User: Which surface does my minibinder cover on the Fur family peroxide stress response regulator from [Clostridium] aminophilum?

Target: MQRLNHSRQREAIMNCLAHRFDHPTADMLYHDIQKIYPKISLGTVYRNLNLLSDMGMIQRFSTGDGNEHYDANTQPHYHFVCRECGAVRDIHVVMRSSIISEVAPYVDGKIDSAATFFYGKCGSCLNSKEIENNQPVSE

Starting binder: NETFAEQFERWFEQARPNQEAIDEELEEEQEEEGYSEEARAARRAERLADFRQVIRQKGQEYVNKARFKGASGEEVEAIRRLLARFLRSLQ

This is the structural model for those sequences.
């Protein structure tokens, strides 16, 4: 029904999202898009993200941190979520094609997509954690 | 240290639309496309409605975050009161 601004603003949002793999929030995208299009409103960014998600051109998900994250890769794949820093990363493993077929008999319907999340602490958080906790004991 | 309500308020102050920038953007569009003053008013209302939607979404995100971290019901209600205040400020 509605098709407006989609050649410029939507394309810029899609291009920005397609060239990153940190699964940004809308605020993160807005900040970066503003560097290119200073007059773009936050409302426009959210509206286009919602439209792109509804059209199936990107996916939107929550990792339990209270924020929604966006991913230009709509193909089934795995995500790792660091519970310490909140980073969301793709897991670069060939997704087993049989997972959907293994689940399908238990679903009354057609499965169009799947998303799998693994939660833990990323290597950066494991290595950068102060093992000794060098905060002084003070009175 | 900073409550979720205080974080939401700080976000709003940084994200709130610049009304002069919106009007300037619409004036440039109007000159380029030639649309009526009635269409300009409708487009302005649409831009403000878009931002009202964003505030609602963000407010819910802060409520979810607060509940996930075990914040008090009082803090959740403070976030909801801020949401209502911010929405009124854009009318």
């Amino acid at each position: 029904m509605q098709r407006l601004n989609h050649s410029r603003q939507r394309e810029a949002i899609m291009n920005c999202l397609a060239h990153r793999f940190d699964h940004p929030t809308a605020d993160m995208l807005y900040h970066d898009i503003q560097k290119i299009y200073p007059k773009i409103s936050l409302g426009t960014v959210y509206r286009n993200l919602n439209l792109l998600s509804d059209m199936g051109m990107i996916q939107r998900f929550s990792t339990g941190d209270g924020n929604e994250h966006y991913d230009a890769n709509t193909q089934p794949h795995y995500h790792f979520v660091c519970r310490e820093c909140g980073a969301v990363r793709d897991i670069h493993v060939v997704m087993r094609s049989s997972i959907i077929s293994e689940v399908a008999p238990y679903v009354d319907g057609k499965i169009d997509s799947a998303a799998t999340f693994f939660y833990g602490k990323c290597g950066s958080c494991l290595n950068s954690k102060e093992i000794e906790n060098n905060q002084p004991v003070s009175e | 240290n900073e409550t979720f309500a205080e974080q939401f308020e700080r976000w709003f102050e940084q994200a709130r639309p610049n009304q002069e920038a919106i009007d300037e953007e619409l004036e440039e569009e109007q000159e380029e496309e030639g649309y009526s003053e009635e269409a300009r008013a409708a487009r302005r209302a649409e831009r403000l409605a878009d931002f009202r939607q964003v505030i609602r979404q963000k407010g819910q995100e802060y409520v979810n975050k607060a509940r996930f971290k075990g914040a008090s019901g009082e803090e959740v209600e403070a976030i909801r009161r801020l949401l209502a205040r911010f929405l009124r400020s854009l009318q």

Expert: Two binder helices lie across a helical patch of the target, around Asp27, Leu42 and Tyr46, and reach its loop around Gly66. Binder Trp11, Phe51 and Val54 rest against target Leu42, while binder Lys58 forms a salt bridge with target Asp27. Every structure and binding verdict here is computed, not measured.

User: Does F68D improve or worsen binding?

Expert: Neither; it is predicted to be neutral, so the parent sequence, the best so far, stays. Phe68 on the binder's second helix only grazes target Gly64, and aspartate makes no lasting contact. The binder shifts, and its Lys58 gains a hydrogen bond to target Asn67.

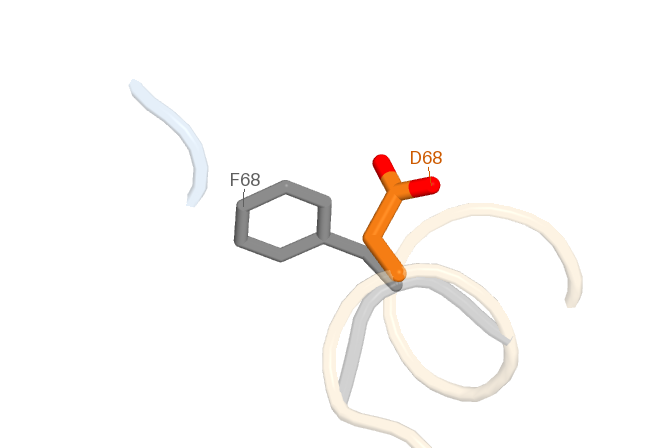
F68D, with the old binder laid onto the new pose, the old side chain gray and the new orange; target residues, blue elsewhere, are too distant to draw. Only one of the repeated predictions is pictured each time, with dashes for its possible hydrogen bonds; a bond that most other predictions lack is treated as absent in the text.

User: Rate D50S+Q57N+E61Q as positive, negative or null for affinity.

Expert: Strongly negative, by prediction. On the second helix, binder Asp50 skims target Arg47, binder Gln57 skims target Tyr46 and Asn50, and binder Glu61 rests on target Gly66. The candidate has no reliable placement, so no single replacement can be blamed.

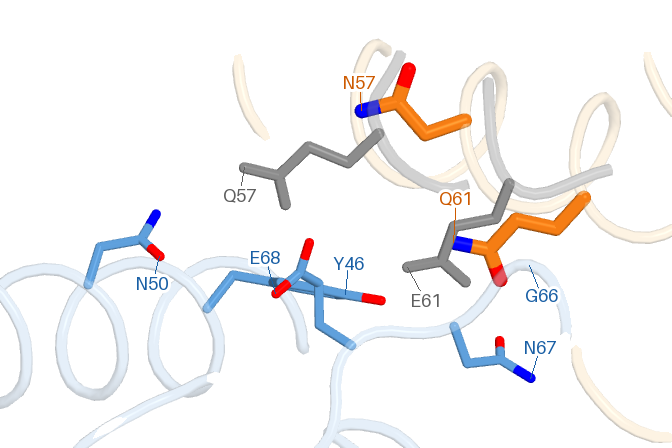
E61Q and Q57N near target Tyr46, Asn50 and Gly66.

User: Does K65R weaken or strengthen the association?

Expert: It is expected to do neither. Binder Lys65 brushes the target loop from Asp65 to Asn67. Arginine keeps the positive charge and settles against target Asp65, without evident benefit.

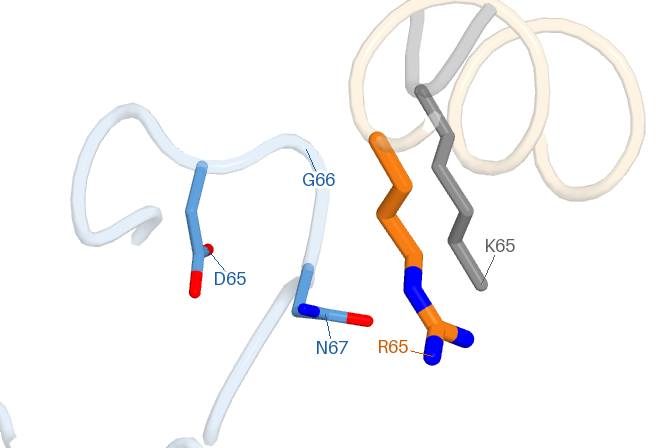
K65R beside target Asp65, Gly66 and Asn67.

User: Is binding better or worse with E28D+K58R+F68A?

Expert: About the same in the prediction, so none is kept. Binder Arg58 preserves the salt bridge to target Asp27 and adds hydrogen bonds to target Tyr46 and Asn67. Binder position 28 stays out of contact, and Ala68 loses a faint touch on target Gly64. Extra hydrogen bonds need not make a better design.

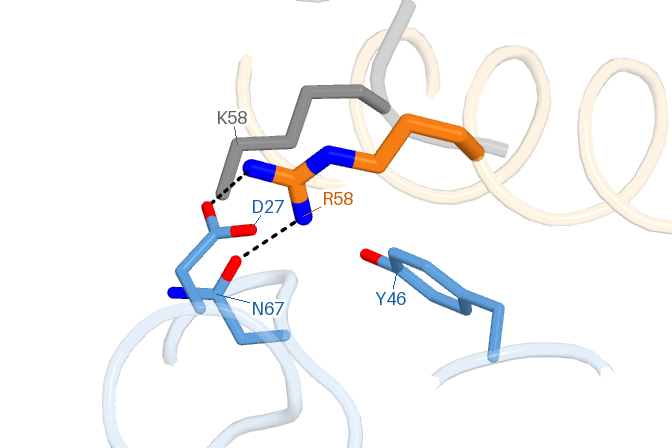
K58R with target Asp27, Tyr46 and Asn67.

User: How would you rate W11H+V54F+Q57Y for affinity?

Expert: Negative, by prediction, with no dependable pose. In the parent sequence, Trp11 hydrogen-bonds to target Asp27, Trp11 and Val54 cover target Leu42, and Gln57 lies near target Tyr46. Shrinking one side chain while adding two aromatic rings may spoil that fit.

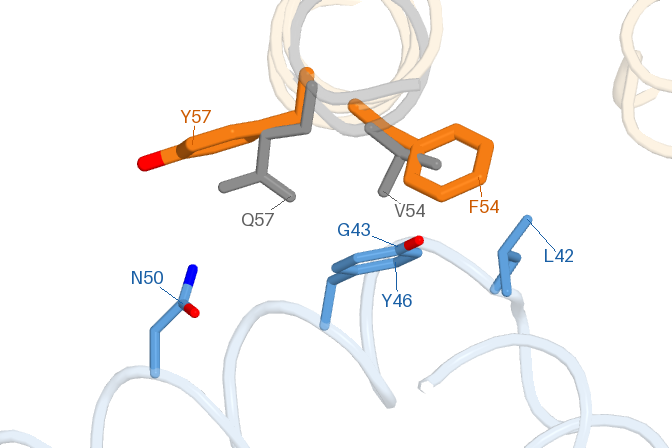
V54F and Q57Y laid onto the earlier pose, near target Leu42, Tyr46 and Asn50.

User: Does E25D+D50W+K58R+K65E loosen or tighten the association?

Expert: It is predicted to loosen it greatly, leaving no trustworthy pose. Binder Glu25, Asp50 and Lys65 lightly touch target Lys39, Arg47 and Asp65, respectively. K58R is tolerated in an earlier combination, so suspicion falls on the others, perhaps the bulky tryptophan or the new acid near target Asp65.

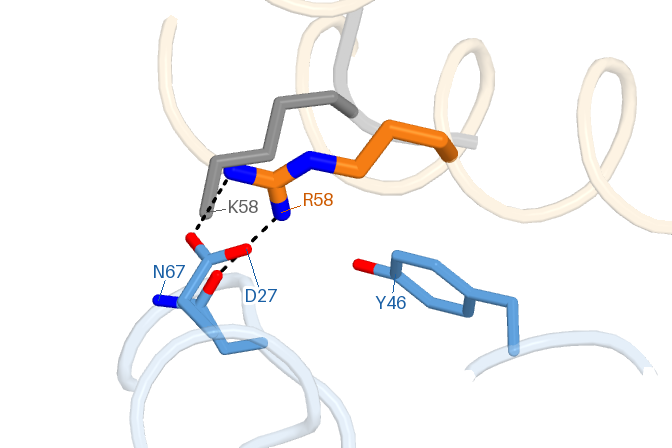
K58R among target Asp27, Tyr46 and Asn67.

User: Can you tell me whether Q14E+N18Q+K65S improves or worsens binding?

Expert: It improves predicted binding and becomes the parent sequence. Where lysine only brushes the loop, binder Ser65 fits against target Gly64 and hydrogen-bonds to the Gly66 backbone. A small polar side chain plausibly suits this glycine-rich stretch. On the binder's first helix, Glu14 now grazes target Leu42, and position 18 remains out of contact.

The pose also moves: binder Phe4 meets target Asp65 and Gly66, binder Glu25 pairs with target Arg47, and binder Lys58 loses its salt bridge. Serine cannot take sole credit.

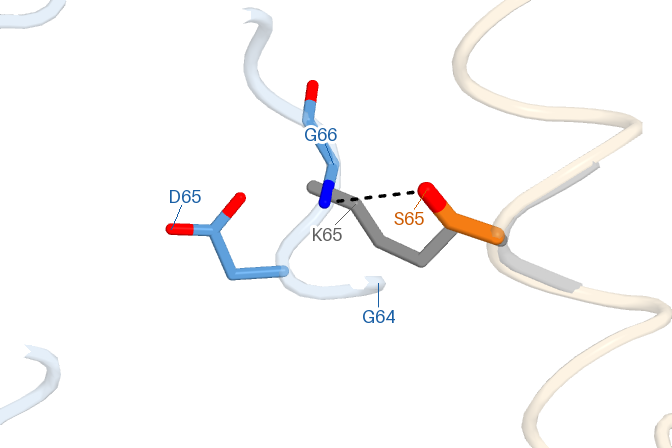
K65S near target Gly64, Asp65 and Gly66, with the old binder laid onto the new pose.

User: Is E25Q positive, negative or null for affinity?

Expert: Positive, as modelled, and it is carried forward. Binder Glu25 has hydrogen bonds to target Ser41 and Thr44 and a salt bridge to target Arg47, whereas glutamine merely skims target Lys39. However, the binder resettles, bringing its Glu29, Val54 and Gln57 against target Lys39, Leu42 and Tyr46, respectively. Binder Arg47 also moves away from target Arg47. The new contacts and reduced repulsion may outweigh the losses.

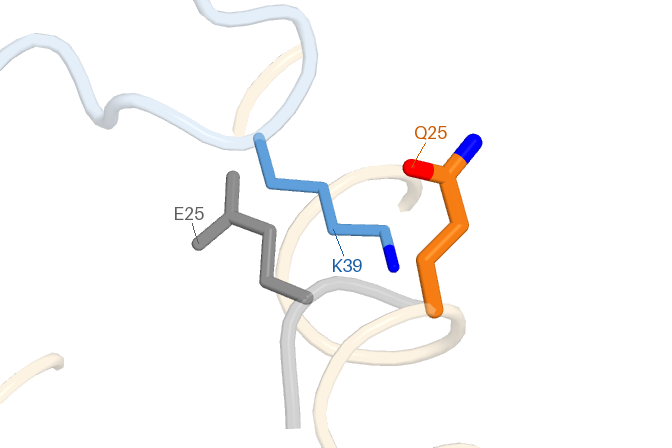
E25Q near target Lys39, with the old binder laid onto the new pose.

User: Does L26I+E61R+F68M weaken or strengthen the association?

Expert: It weakens it sharply in the prediction. Binder Arg61 trades a backbone hydrogen bond with target Glu68 for a salt bridge, while binder position 26 still grazes target Lys39. Binder Met68 loses the ring's packing against target Gly64 and Tyr119. That loss may matter in this pose, although the phenylalanine is dispensable in the starting design.

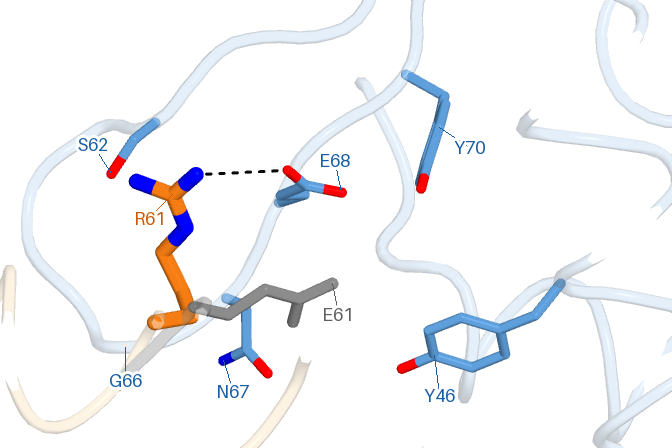
E61R with target Tyr46, Ser62 and Glu68.

User: Does F4H+L26Y+V54R+F68L help or hurt binding?

Expert: It is expected to hurt badly, and no convincing pose emerges. Binder Leu26 is peripheral, but Phe4 and Phe68 both lie against the target's glycine-rich loop. Binder Val54 sits on target Leu42 and Tyr46, a hydrophobic patch that probably suits a long, charged arginine poorly.

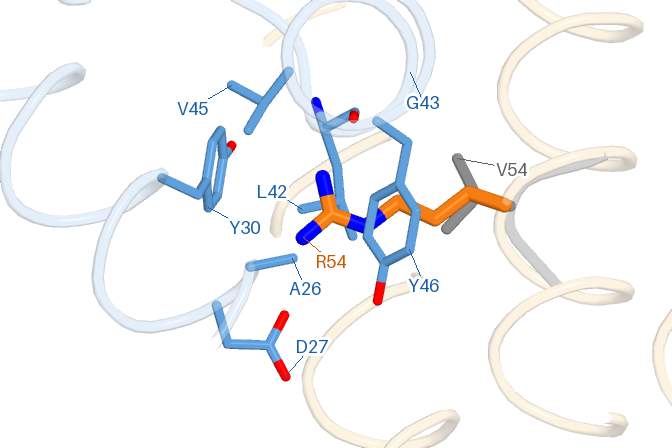
V54R laid onto the earlier pose, near target Asp27, Leu42 and Tyr46.

User: Rate F4Y+E33L+E61K+S65E for affinity.

Expert: Very negative, as computed, with the placement uncertain. Binder Glu33 has no steady contact, but Phe4, Glu61 and Ser65 all engage the target loop from Gly64 to Glu68. Glutamate may be too large for serine's place and be repelled by that loop's acids, though this candidate cannot isolate it.

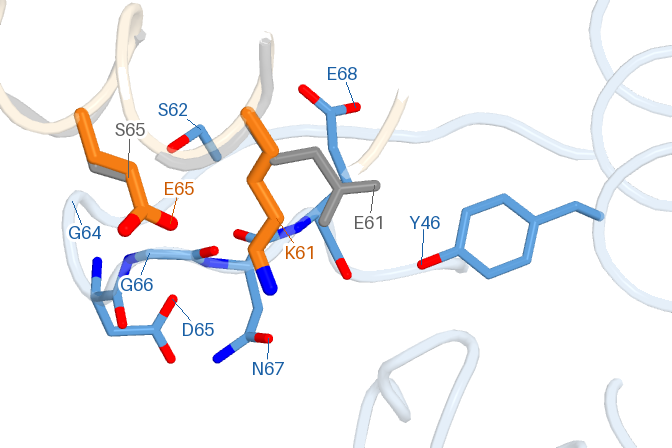
E61K and S65E laid onto the earlier pose, by target Gly64, Asp65, Gly66 and Glu68.

User: Is the association weaker or stronger with E29H+E33T+Y62V+N64R?

Expert: Much weaker, by prediction. Binder His29 loses the salt bridge to target Lys39, binder Val62 scarcely reaches target Gly66 where tyrosine packs, and binder position 33 stays clear. Binder Lys58 also loses its bridge to target Asp27, which the parent sequence has regained. A new bridge from binder Arg64 to target Glu68 apparently cannot compensate.

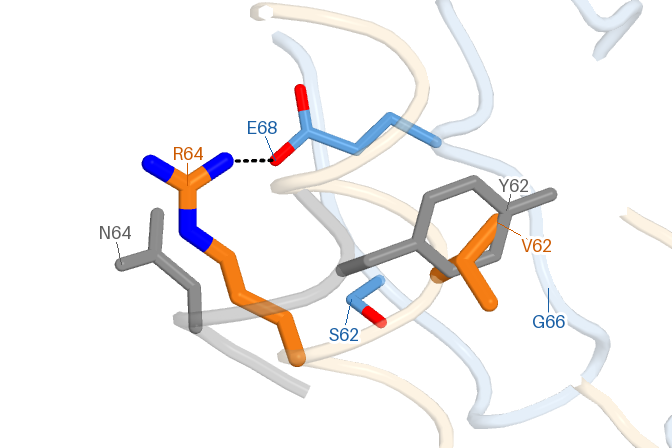
N64R and Y62V near target Ser62, Gly66 and Glu68.

User: Does Q7E+E61Q+Y62F improve or worsen binding?

Expert: It worsens predicted binding greatly, and the contacts do not explain why. Binder position 7 still skims target Asp65, binder Gln61 keeps and extends its hydrogen bonding to target Glu68, and binder Phe62 still covers target Gly66. Binder Phe68 does slip off target Gly64.

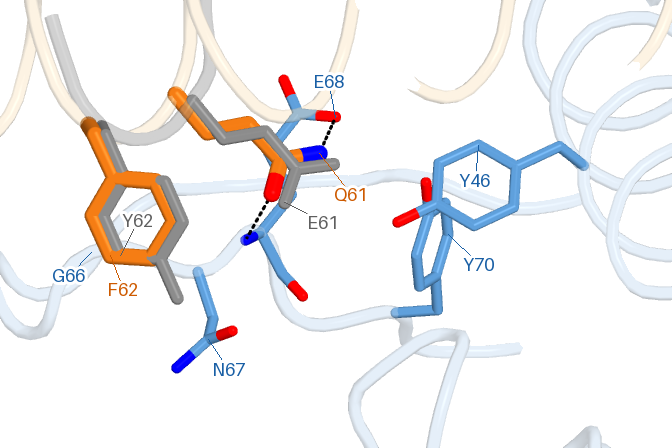
E61Q and Y62F with target Gly66, Asn67 and Glu68.

User: Would you call I22Y+E33Q+K58Y positive, negative or null?

Expert: Strongly negative for predicted affinity, with no settled pose. Binder Ile22 lies lightly against target Tyr30, Lys39 and Ile40, where tyrosine may be crowded, while binder Glu33 has no partner. Binder Lys58 bonds to target Asp27 and Asn67, and tyrosine cannot supply its charge.

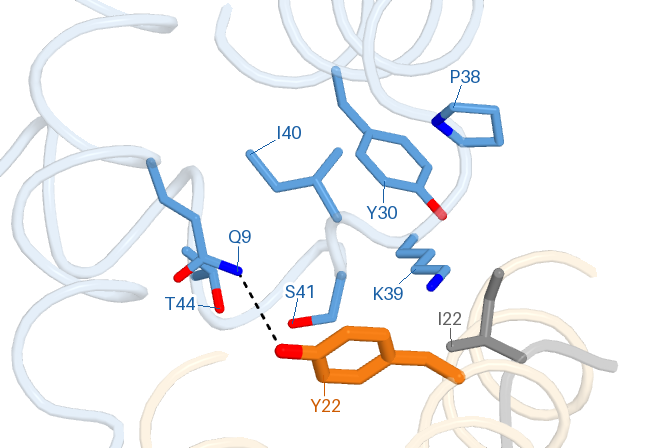
I22Y near target Tyr30, Lys39 and Ile40.

User: Does F4W+Y62D+F68R weaken or strengthen the association?

Expert: It is modelled to weaken it severely, without a credible pose. Binder Phe4 and Tyr62 cover target Gly66, and binder Phe68 covers target Gly64 and Tyr119. Flat rings can lie close to glycine backbone, so enlarging one and swapping two for charged groups probably disrupts the packing.

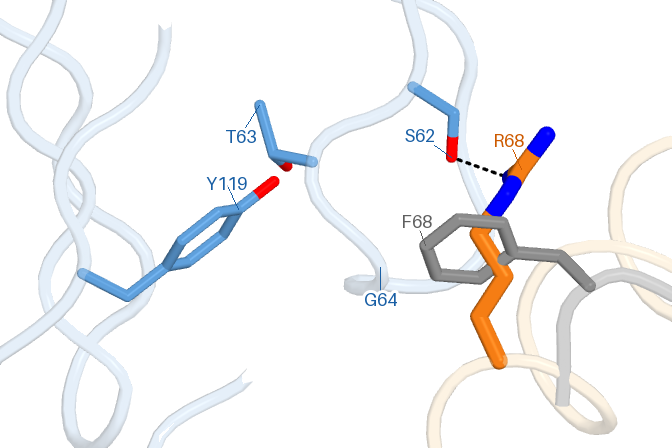
F68R near target Ser62, Thr63, Gly64 and Tyr119.

User: Can you tell me whether R16E+A21V+A39E+R47L improves or worsens binding?

Expert: It improves predicted binding, and all four replacements are kept. None of these positions has a steady contact beforehand. Now binder Val21 rests on target Ser41 and binder Leu47 grazes target Ser41 and Thr44, while both new glutamates stay clear.

The pose shifts, and binder Gln18 hydrogen-bonds to target Tyr30 and the Leu42 backbone, although binder Glu29 and Lys58 lose their salt bridges. Closer packing and less positive charge near target Arg47 may both contribute.

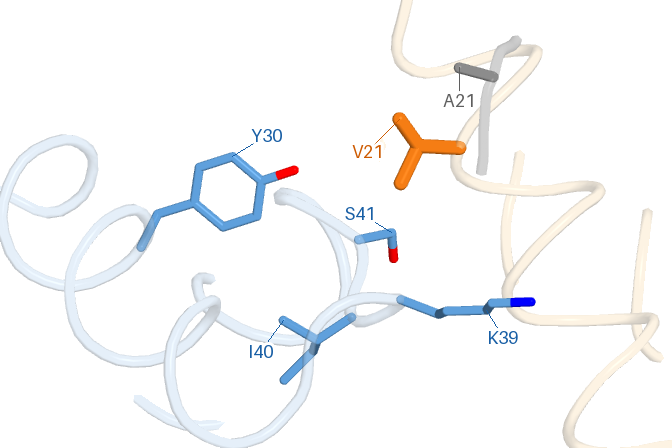
A21V with target Tyr30, Lys39, Ile40 and Ser41.

User: Which design is best overall?

Expert: The one carrying Q14E+R16E+N18Q+A21V+E25Q+A39E+R47L+K65S. Its predicted binding is far better than the starting design's, and its interface is modelled with confidence.

Final binder: NETFAEQFERWFEEAEPQQEVIDEQLEEEQEEEGYSEEERAARRAELLADFRQVIRQKGQEYVNSARFKGASGEEVEAIRRLLARFLRSLQ

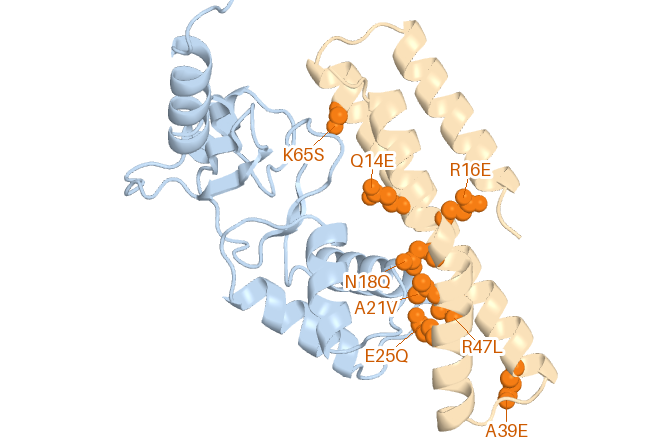
The final complex, with the target pale blue, the binder pale orange and side chains that differ from the start as orange spheres.

User: What does this target want from a binder?

Expert: On the target's helical patch, the predictions favor compact hydrophobic side chains and neutral hydrogen bonders. Binder Val54 covers target Leu42 and Tyr46, and binder Val21 meets target Ser41. Binder Trp11 bonds to target Asp27, and the binder's glutamines at 18, 25 and 57 reach target Tyr30, Thr44 and Asn50, respectively. Binder Asp50 supplies an acid for target Arg47.

Along the target's glycine-rich loop, they favor a small polar residue at binder position 65, the binder's aromatic Phe4, Tyr62 and Phe68, and hydrogen bonds from its Lys58, Glu61 and Lys69. Every candidate replacing binder Glu61 fares far worse despite its closeness to target Glu68, though none changes it alone.

The predictions argue against bulk or charge at binder position 54, an acid at 65 and stripping the rings that cover the loop, all inferred from combined replacements. They also give little reason to chase salt bridges, since each improvement gives up at least one as the binder settles into a new fit.